Fitting a minibinder to a helix-turn-helix regulator

The surface to be covered is a stretch of helix, short strands and loops, drawn mostly from the latter half of a helix-turn-helix transcriptional regulator from Bacillales. The binder is a 94-residue, three-helix protein. Every structure and binding outcome here comes from computation, and nothing has been measured.

The target sequence: MSFKVHLSKLLGERKMKISDLVNATGLHRNGLSKLYNENTDGIKFETLEKICKALNCEIADLLEIILAIIKSNHISAAA

The starting binder: SSIKEQIVKVMKKAVDKDVDATIEVLKKLGGVSKEAKNALNDAGDEGVDVFEKMLDDDDDDATSFLNKQKKMNKIVQKKVEKVLKAEEKAIKNQ

The starting binder has no reliably predicted position on the target. Each step edits the running best and is compared with it.

Do V to W at position 15, K to H at 17 and Q to V at 77 enhance predicted affinity? No, it is diminished. The edits lie in the first and third helices, but neither version settles into a trustworthy pose, so contacts cannot explain the drop. The start remains the running best.

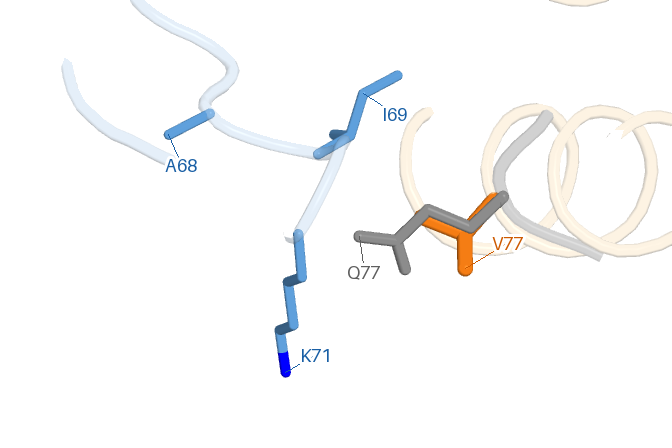
Q to V at position 77 near target A68, I69 and K71, with the old side chain gray, the new one orange and the target's residues blue. Throughout, dashed lines are the polar contacts of just the one model drawn; the description keeps to bonds found in a majority of the models.

In which direction do V to R at position 25 and F to Y at 65 push predicted binding? Nowhere; it stays about level. A new charge in the first helix and a hydroxyl in the third leave the placement uncertain, and neither is kept.

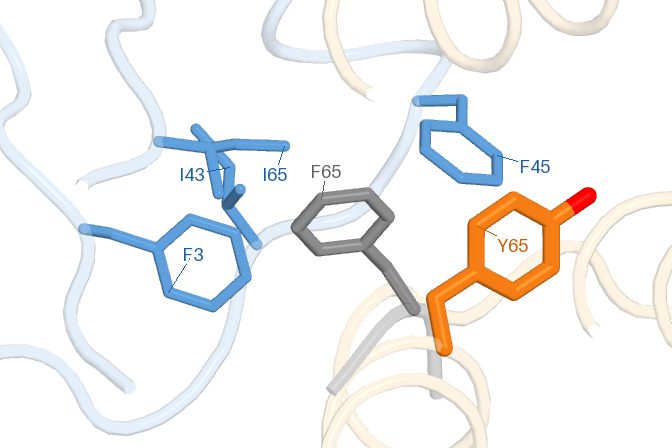
F to Y at position 65, with target F3, I43, F45 and I65.

Do I to V at position 3 and D to E at 18 weaken the modelled interaction? No, it tightens, and a definite pose emerges. In the first helix, V3 sits against target F45, E49 and I59, while E18 lies along target L67 and I69. Glutamate's extra carbon may help it cover those greasy side chains, though the two edits cannot be separated. Both are carried forward.

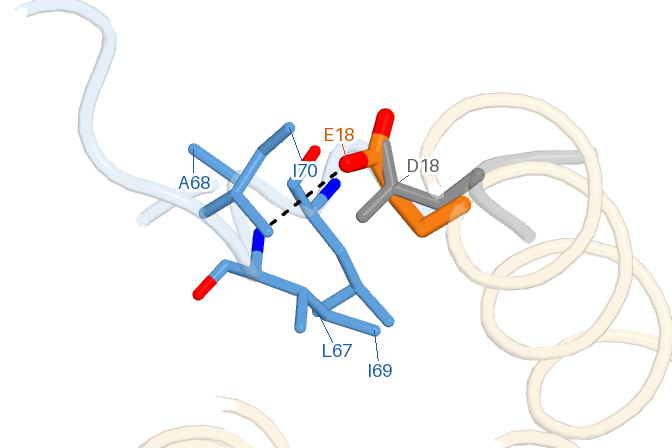
D to E at position 18, beside target L67, A68, I69 and I70.

Are V to K at position 10, F to Y at 65 and L to V at 84 an upgrade or a downgrade? A large predicted downgrade, and the pose becomes uncertain again. Before the edits, V10 meets target A60, L63 and I65, F65 nestles among target F3, I43, F45, L63 and I65, and L84 touches target I70. Forcing a charge or a hydroxyl into such oily surroundings could be costly, but no single culprit is established. The edits are dropped.

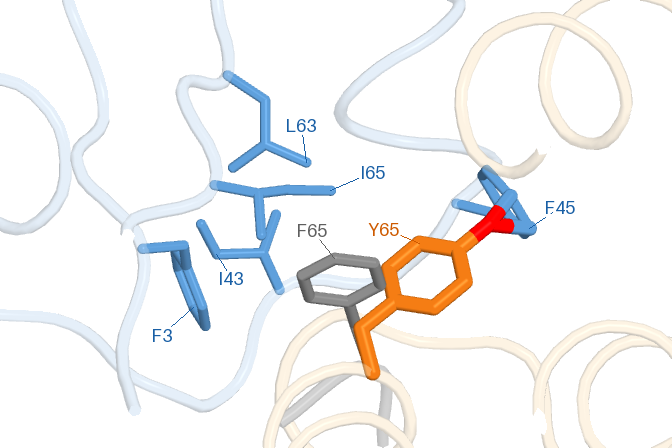
F to Y at position 65, among target F3, I43, F45, L63 and I65.

True or false: with F to L at position 65 and K to A at 68, the binder is expected to bind less well. False; it does about as well. Leucine keeps only target F3 from the ring's former neighbors, and position 68 has no lasting contact either way. Binder M11 and Q69 pick up target L67, perhaps offsetting that loss and others. The running best stands.

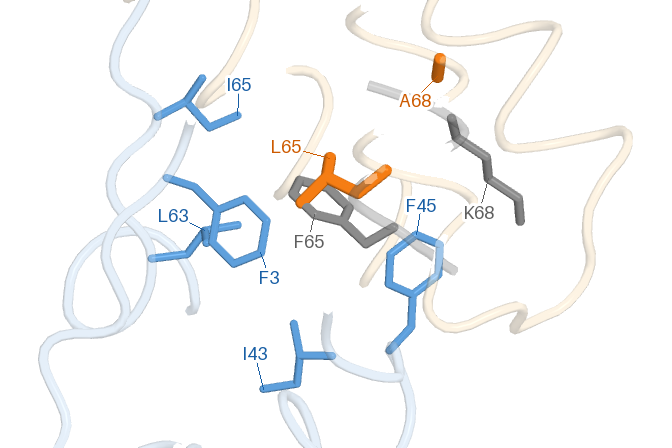
F to L at position 65 and K to A at 68, with target F3, I43, F45, L63 and I65.

Does F to W at position 65 enhance predicted affinity? Yes, it does. Tryptophan stays against target F45 and L63 and adds a hydrogen bond to the backbone of target I43. Its ring carries an NH donor that phenylalanine lacks, which plausibly suits a hydrophobic patch edged by exposed backbone. This lone edit is kept.

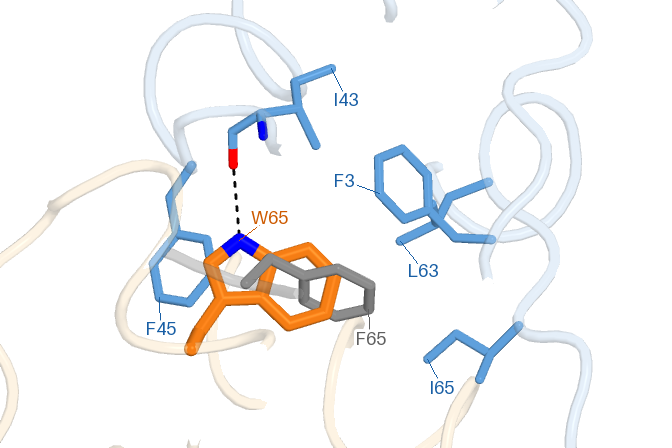
F to W at position 65, among target F3, I43, F45, L63 and I65.

Which way do V to I at position 15 and E to Q at 88 move computed binding? Downward. Position 15 still touches target L67, and position 88, late in the third helix, still touches target A78. The unchanged contacts offer no explanation, and both edits are discarded.

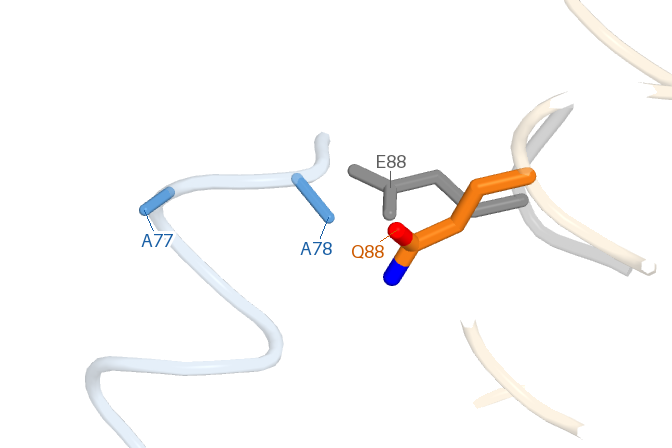
E to Q at position 88, near target A77 and A78.

Do A to M at position 21 and A to L at 62 loosen the predicted interaction? Yes, they do. Position 21 stays out of contact. In the loop before the third helix, A62 rests on target G42 and I43, whereas leucine reaches target F3, I43 and L63 and forms a backbone hydrogen bond with I43. However, binder W65 and Q77 lose their bonds to the target backbone, so the added bulk may unseat its surroundings. Neither edit stays.

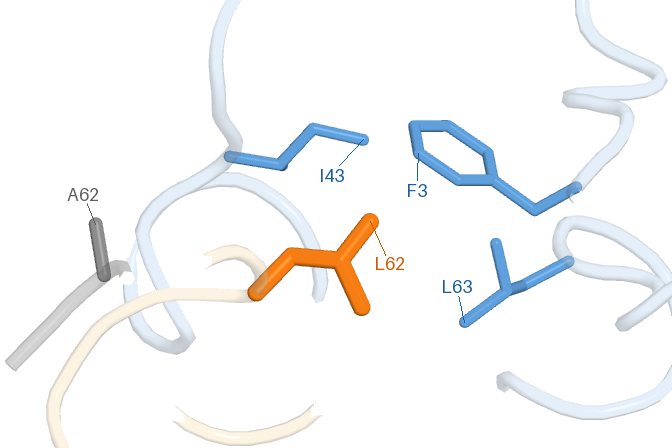
A to L at position 62, with the old binder laid onto the new pose beside target F3, I43 and L63.

Do K to I at position 4 and M to W at 11 make an upgrade or a downgrade? A steep downgrade in the prediction. Position 4 keeps its contact with target F45, and tryptophan adds target L67 to methionine's contact with target I65. The contacts do not account for the fall, but they show that greasier or larger residues need not help. The pair is set aside.

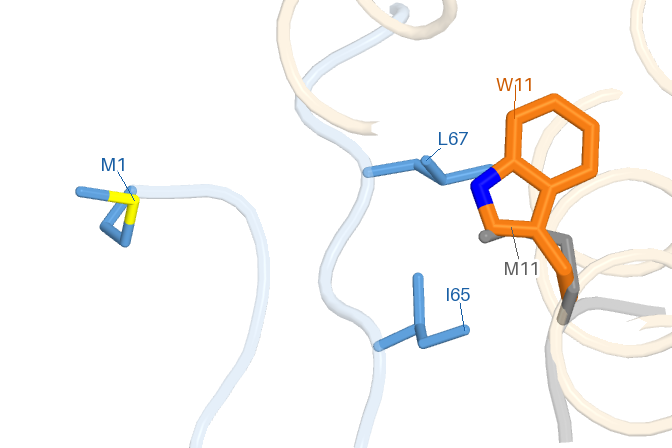
M to W at position 11, near target M1, I65 and L67.

True or false: I to V at position 7, A to Q at 14 and A to P at 62 leave predicted binding poorer. False; it is better now. V7 retains target F45 and gains L63, while Q14 lies over target I65 and L67 as alanine did. P62 gives up alanine's contacts in this model, though proline may stiffen the loop. The credit is shared, and all three join the running best.

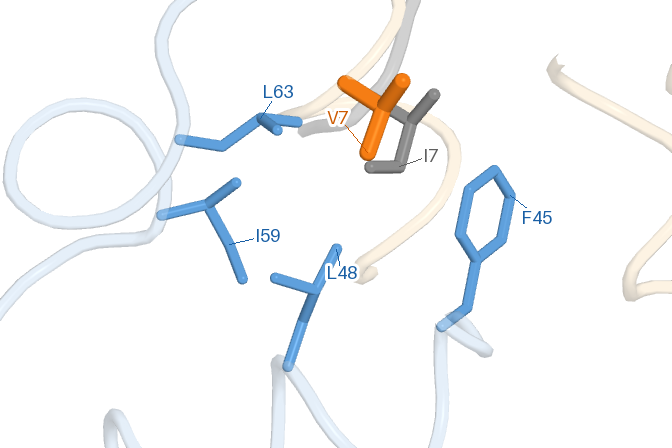
I to V at position 7, with target F45, L48, I59 and L63.

Is modelled affinity enhanced by L to Y at position 66 and V to A at 80? No, it is greatly diminished. Tyrosine keeps target F3 and adds S2, but alanine only grazes target I69, which valine covered. Binder Q6 also loses its hydrogen bond to the backbone of target I59. Uncovering I69 is one plausible cost, and these third-helix edits are left behind.

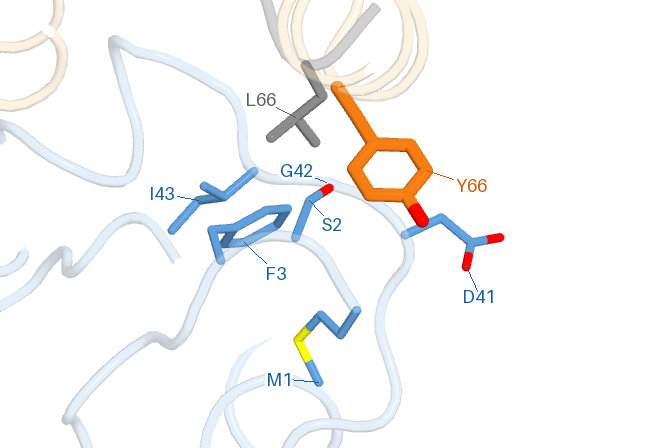
L to Y at position 66, near target S2, F3, D41 and I43.

Where do Q to A at position 14, V to E at 50 and W to F at 65 send predicted binding? Down. Position 14 keeps target I65 and L67, and position 50, in the second helix, stays clear of the target. Phenylalanine touches target F3, F45 and I65 but cannot make the hydrogen bond to I43, consistent with tryptophan's earlier advantage. The running best is unchanged.

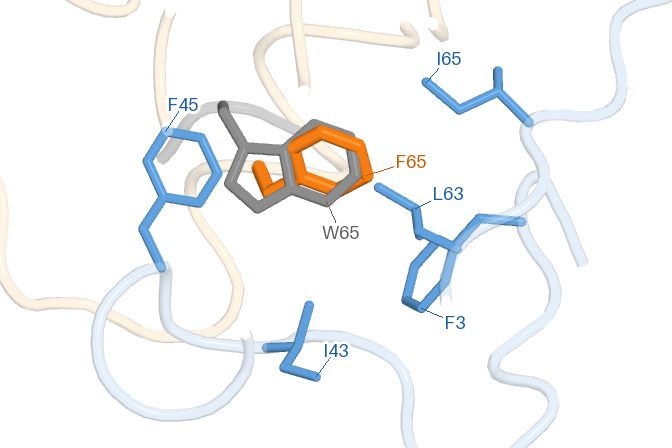
W to F at position 65, among target F3, I43, F45, L63 and I65.

Do Q to R at position 6, V to L at 7 and T to Q at 63 weaken the computed interaction? Yes, severely. Arginine trades glutamine's bond to the backbone of target I59 for salt bridges with target E46 and E49. L7 keeps target F45 but loses L63, and binder Q63, in the loop, bonds to the backbone of target D41. Binder V10 leaves target A60 and I65, suggesting that the first helix slips from its hydrophobic seat despite the new polar contacts. None is kept.

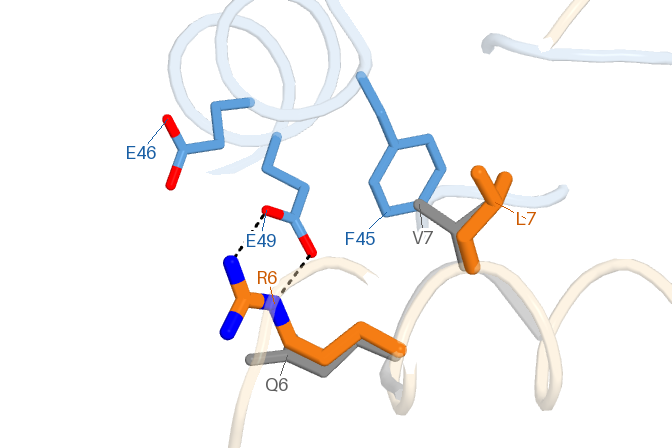
Q to R at position 6 and V to L at 7, with the old binder laid onto the new pose near target F45, E46 and E49.

Is W to L at position 65 an upgrade or a downgrade? A predicted downgrade. Leucine reaches only target F3, giving up F45, L63 and the hydrogen bond to I43. Since leucine and phenylalanine fared similarly earlier, tryptophan's edge may come from pairing a broad ring with that bond. W65 stays.

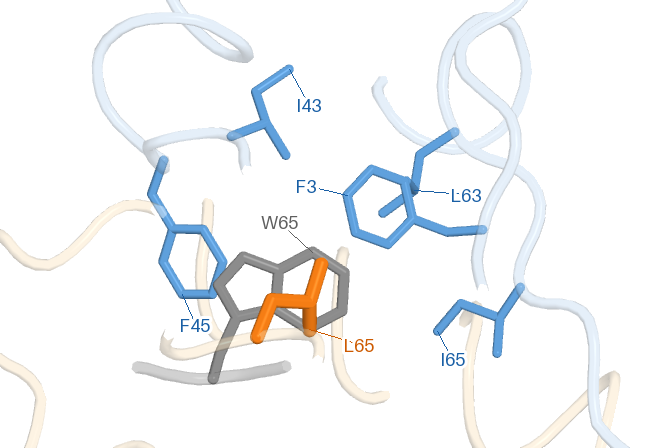
W to L at position 65, among target F3, I43, F45, L63 and I65.

True or false: with Q to S at position 14 and Q to F at 77, the binder is predicted to hold the target less well. True, and by a wide margin. Serine keeps target I65 and L67 and even bonds to the backbone of I65. Phenylalanine still touches target I69 but cannot replace glutamine's hydrogen bond to the backbone of target A68, which may be the costly part. Both edits are dropped.

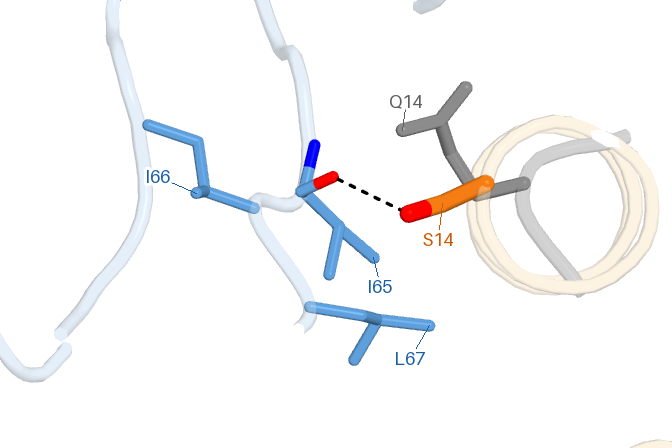
Q to S at position 14, beside target I65, I66 and L67.

Do T to I at position 22 and L to V at 84 enhance expected affinity? Yes, they do. Threonine touches target I70, while isoleucine spreads across target I69, I70 and I75, a natural match for a nonpolar side chain. V84 only brushes I70 and I75, but binder E81 now meets I70, and binder Q77 gains a bond to the backbone of target I69. Position 22 looks the likelier contributor, though it is not tested alone. Both edits are kept.

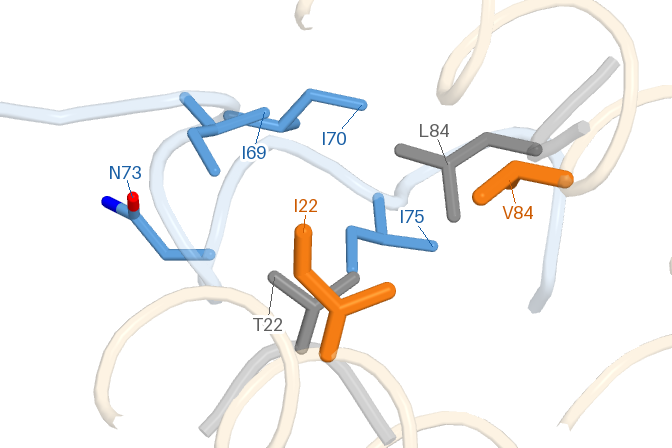
T to I at position 22 and L to V at 84, with target I69, I70, N73 and I75.

That design is the overall best, with a confidently modelled interface and far better predicted binding than the start. It carries the new residues V3, V7, Q14, E18, I22, P62, W65 and V84.

The final sequence: SSVKEQVVKVMKKQVDKEVDAIIEVLKKLGGVSKEAKNALNDAGDEGVDVFEKMLDDDDDDPTSWLNKQKKMNKIVQKKVEKVVKAEEKAIKNQ

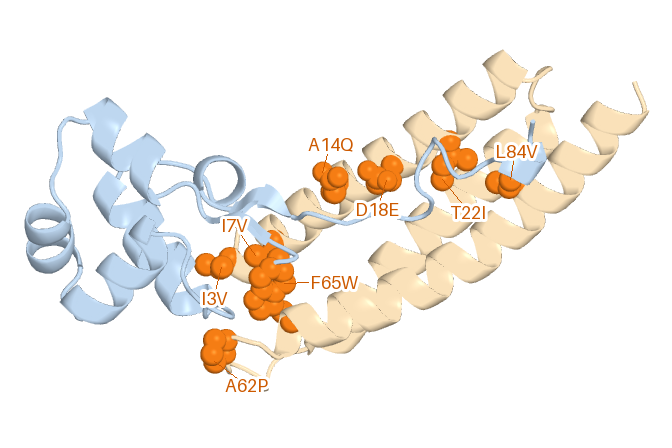
The final complex, with the target pale blue, the binder pale orange and the side chains that differ from the start as orange spheres.

For this target, the predictions favor a long hydrophobic contact made by the first and third helices and pinned by hydrogen bonds to target backbone. The clearest preference is tryptophan at binder position 65, covering target F3, F45, L63 and I65 while bonding to I43. Beside it, P62 rests on target G42, I43 and K44 in the final model. Compact valines at binder positions 3, 7 and 10 suit the patch around target F45, A60, L63 and I65. Farther along, the long side chains of binder Q14 and E18 lie over target L67, and binder I22 and V80 supply nonpolar cover for target I69 and I70. Glutamines at binder positions 6 and 77 provide bonds to the backbone of target I59, A68 and I69.

The predictions argue against replacing W65 with leucine or phenylalanine. More tentatively, since these edits came in groups, they disfavor a charge at binder position 10, extra bulk at 11 or 62, alanine at 80, and giving up the glutamines at 6 and 77, even in exchange for salt bridges or an aromatic ring.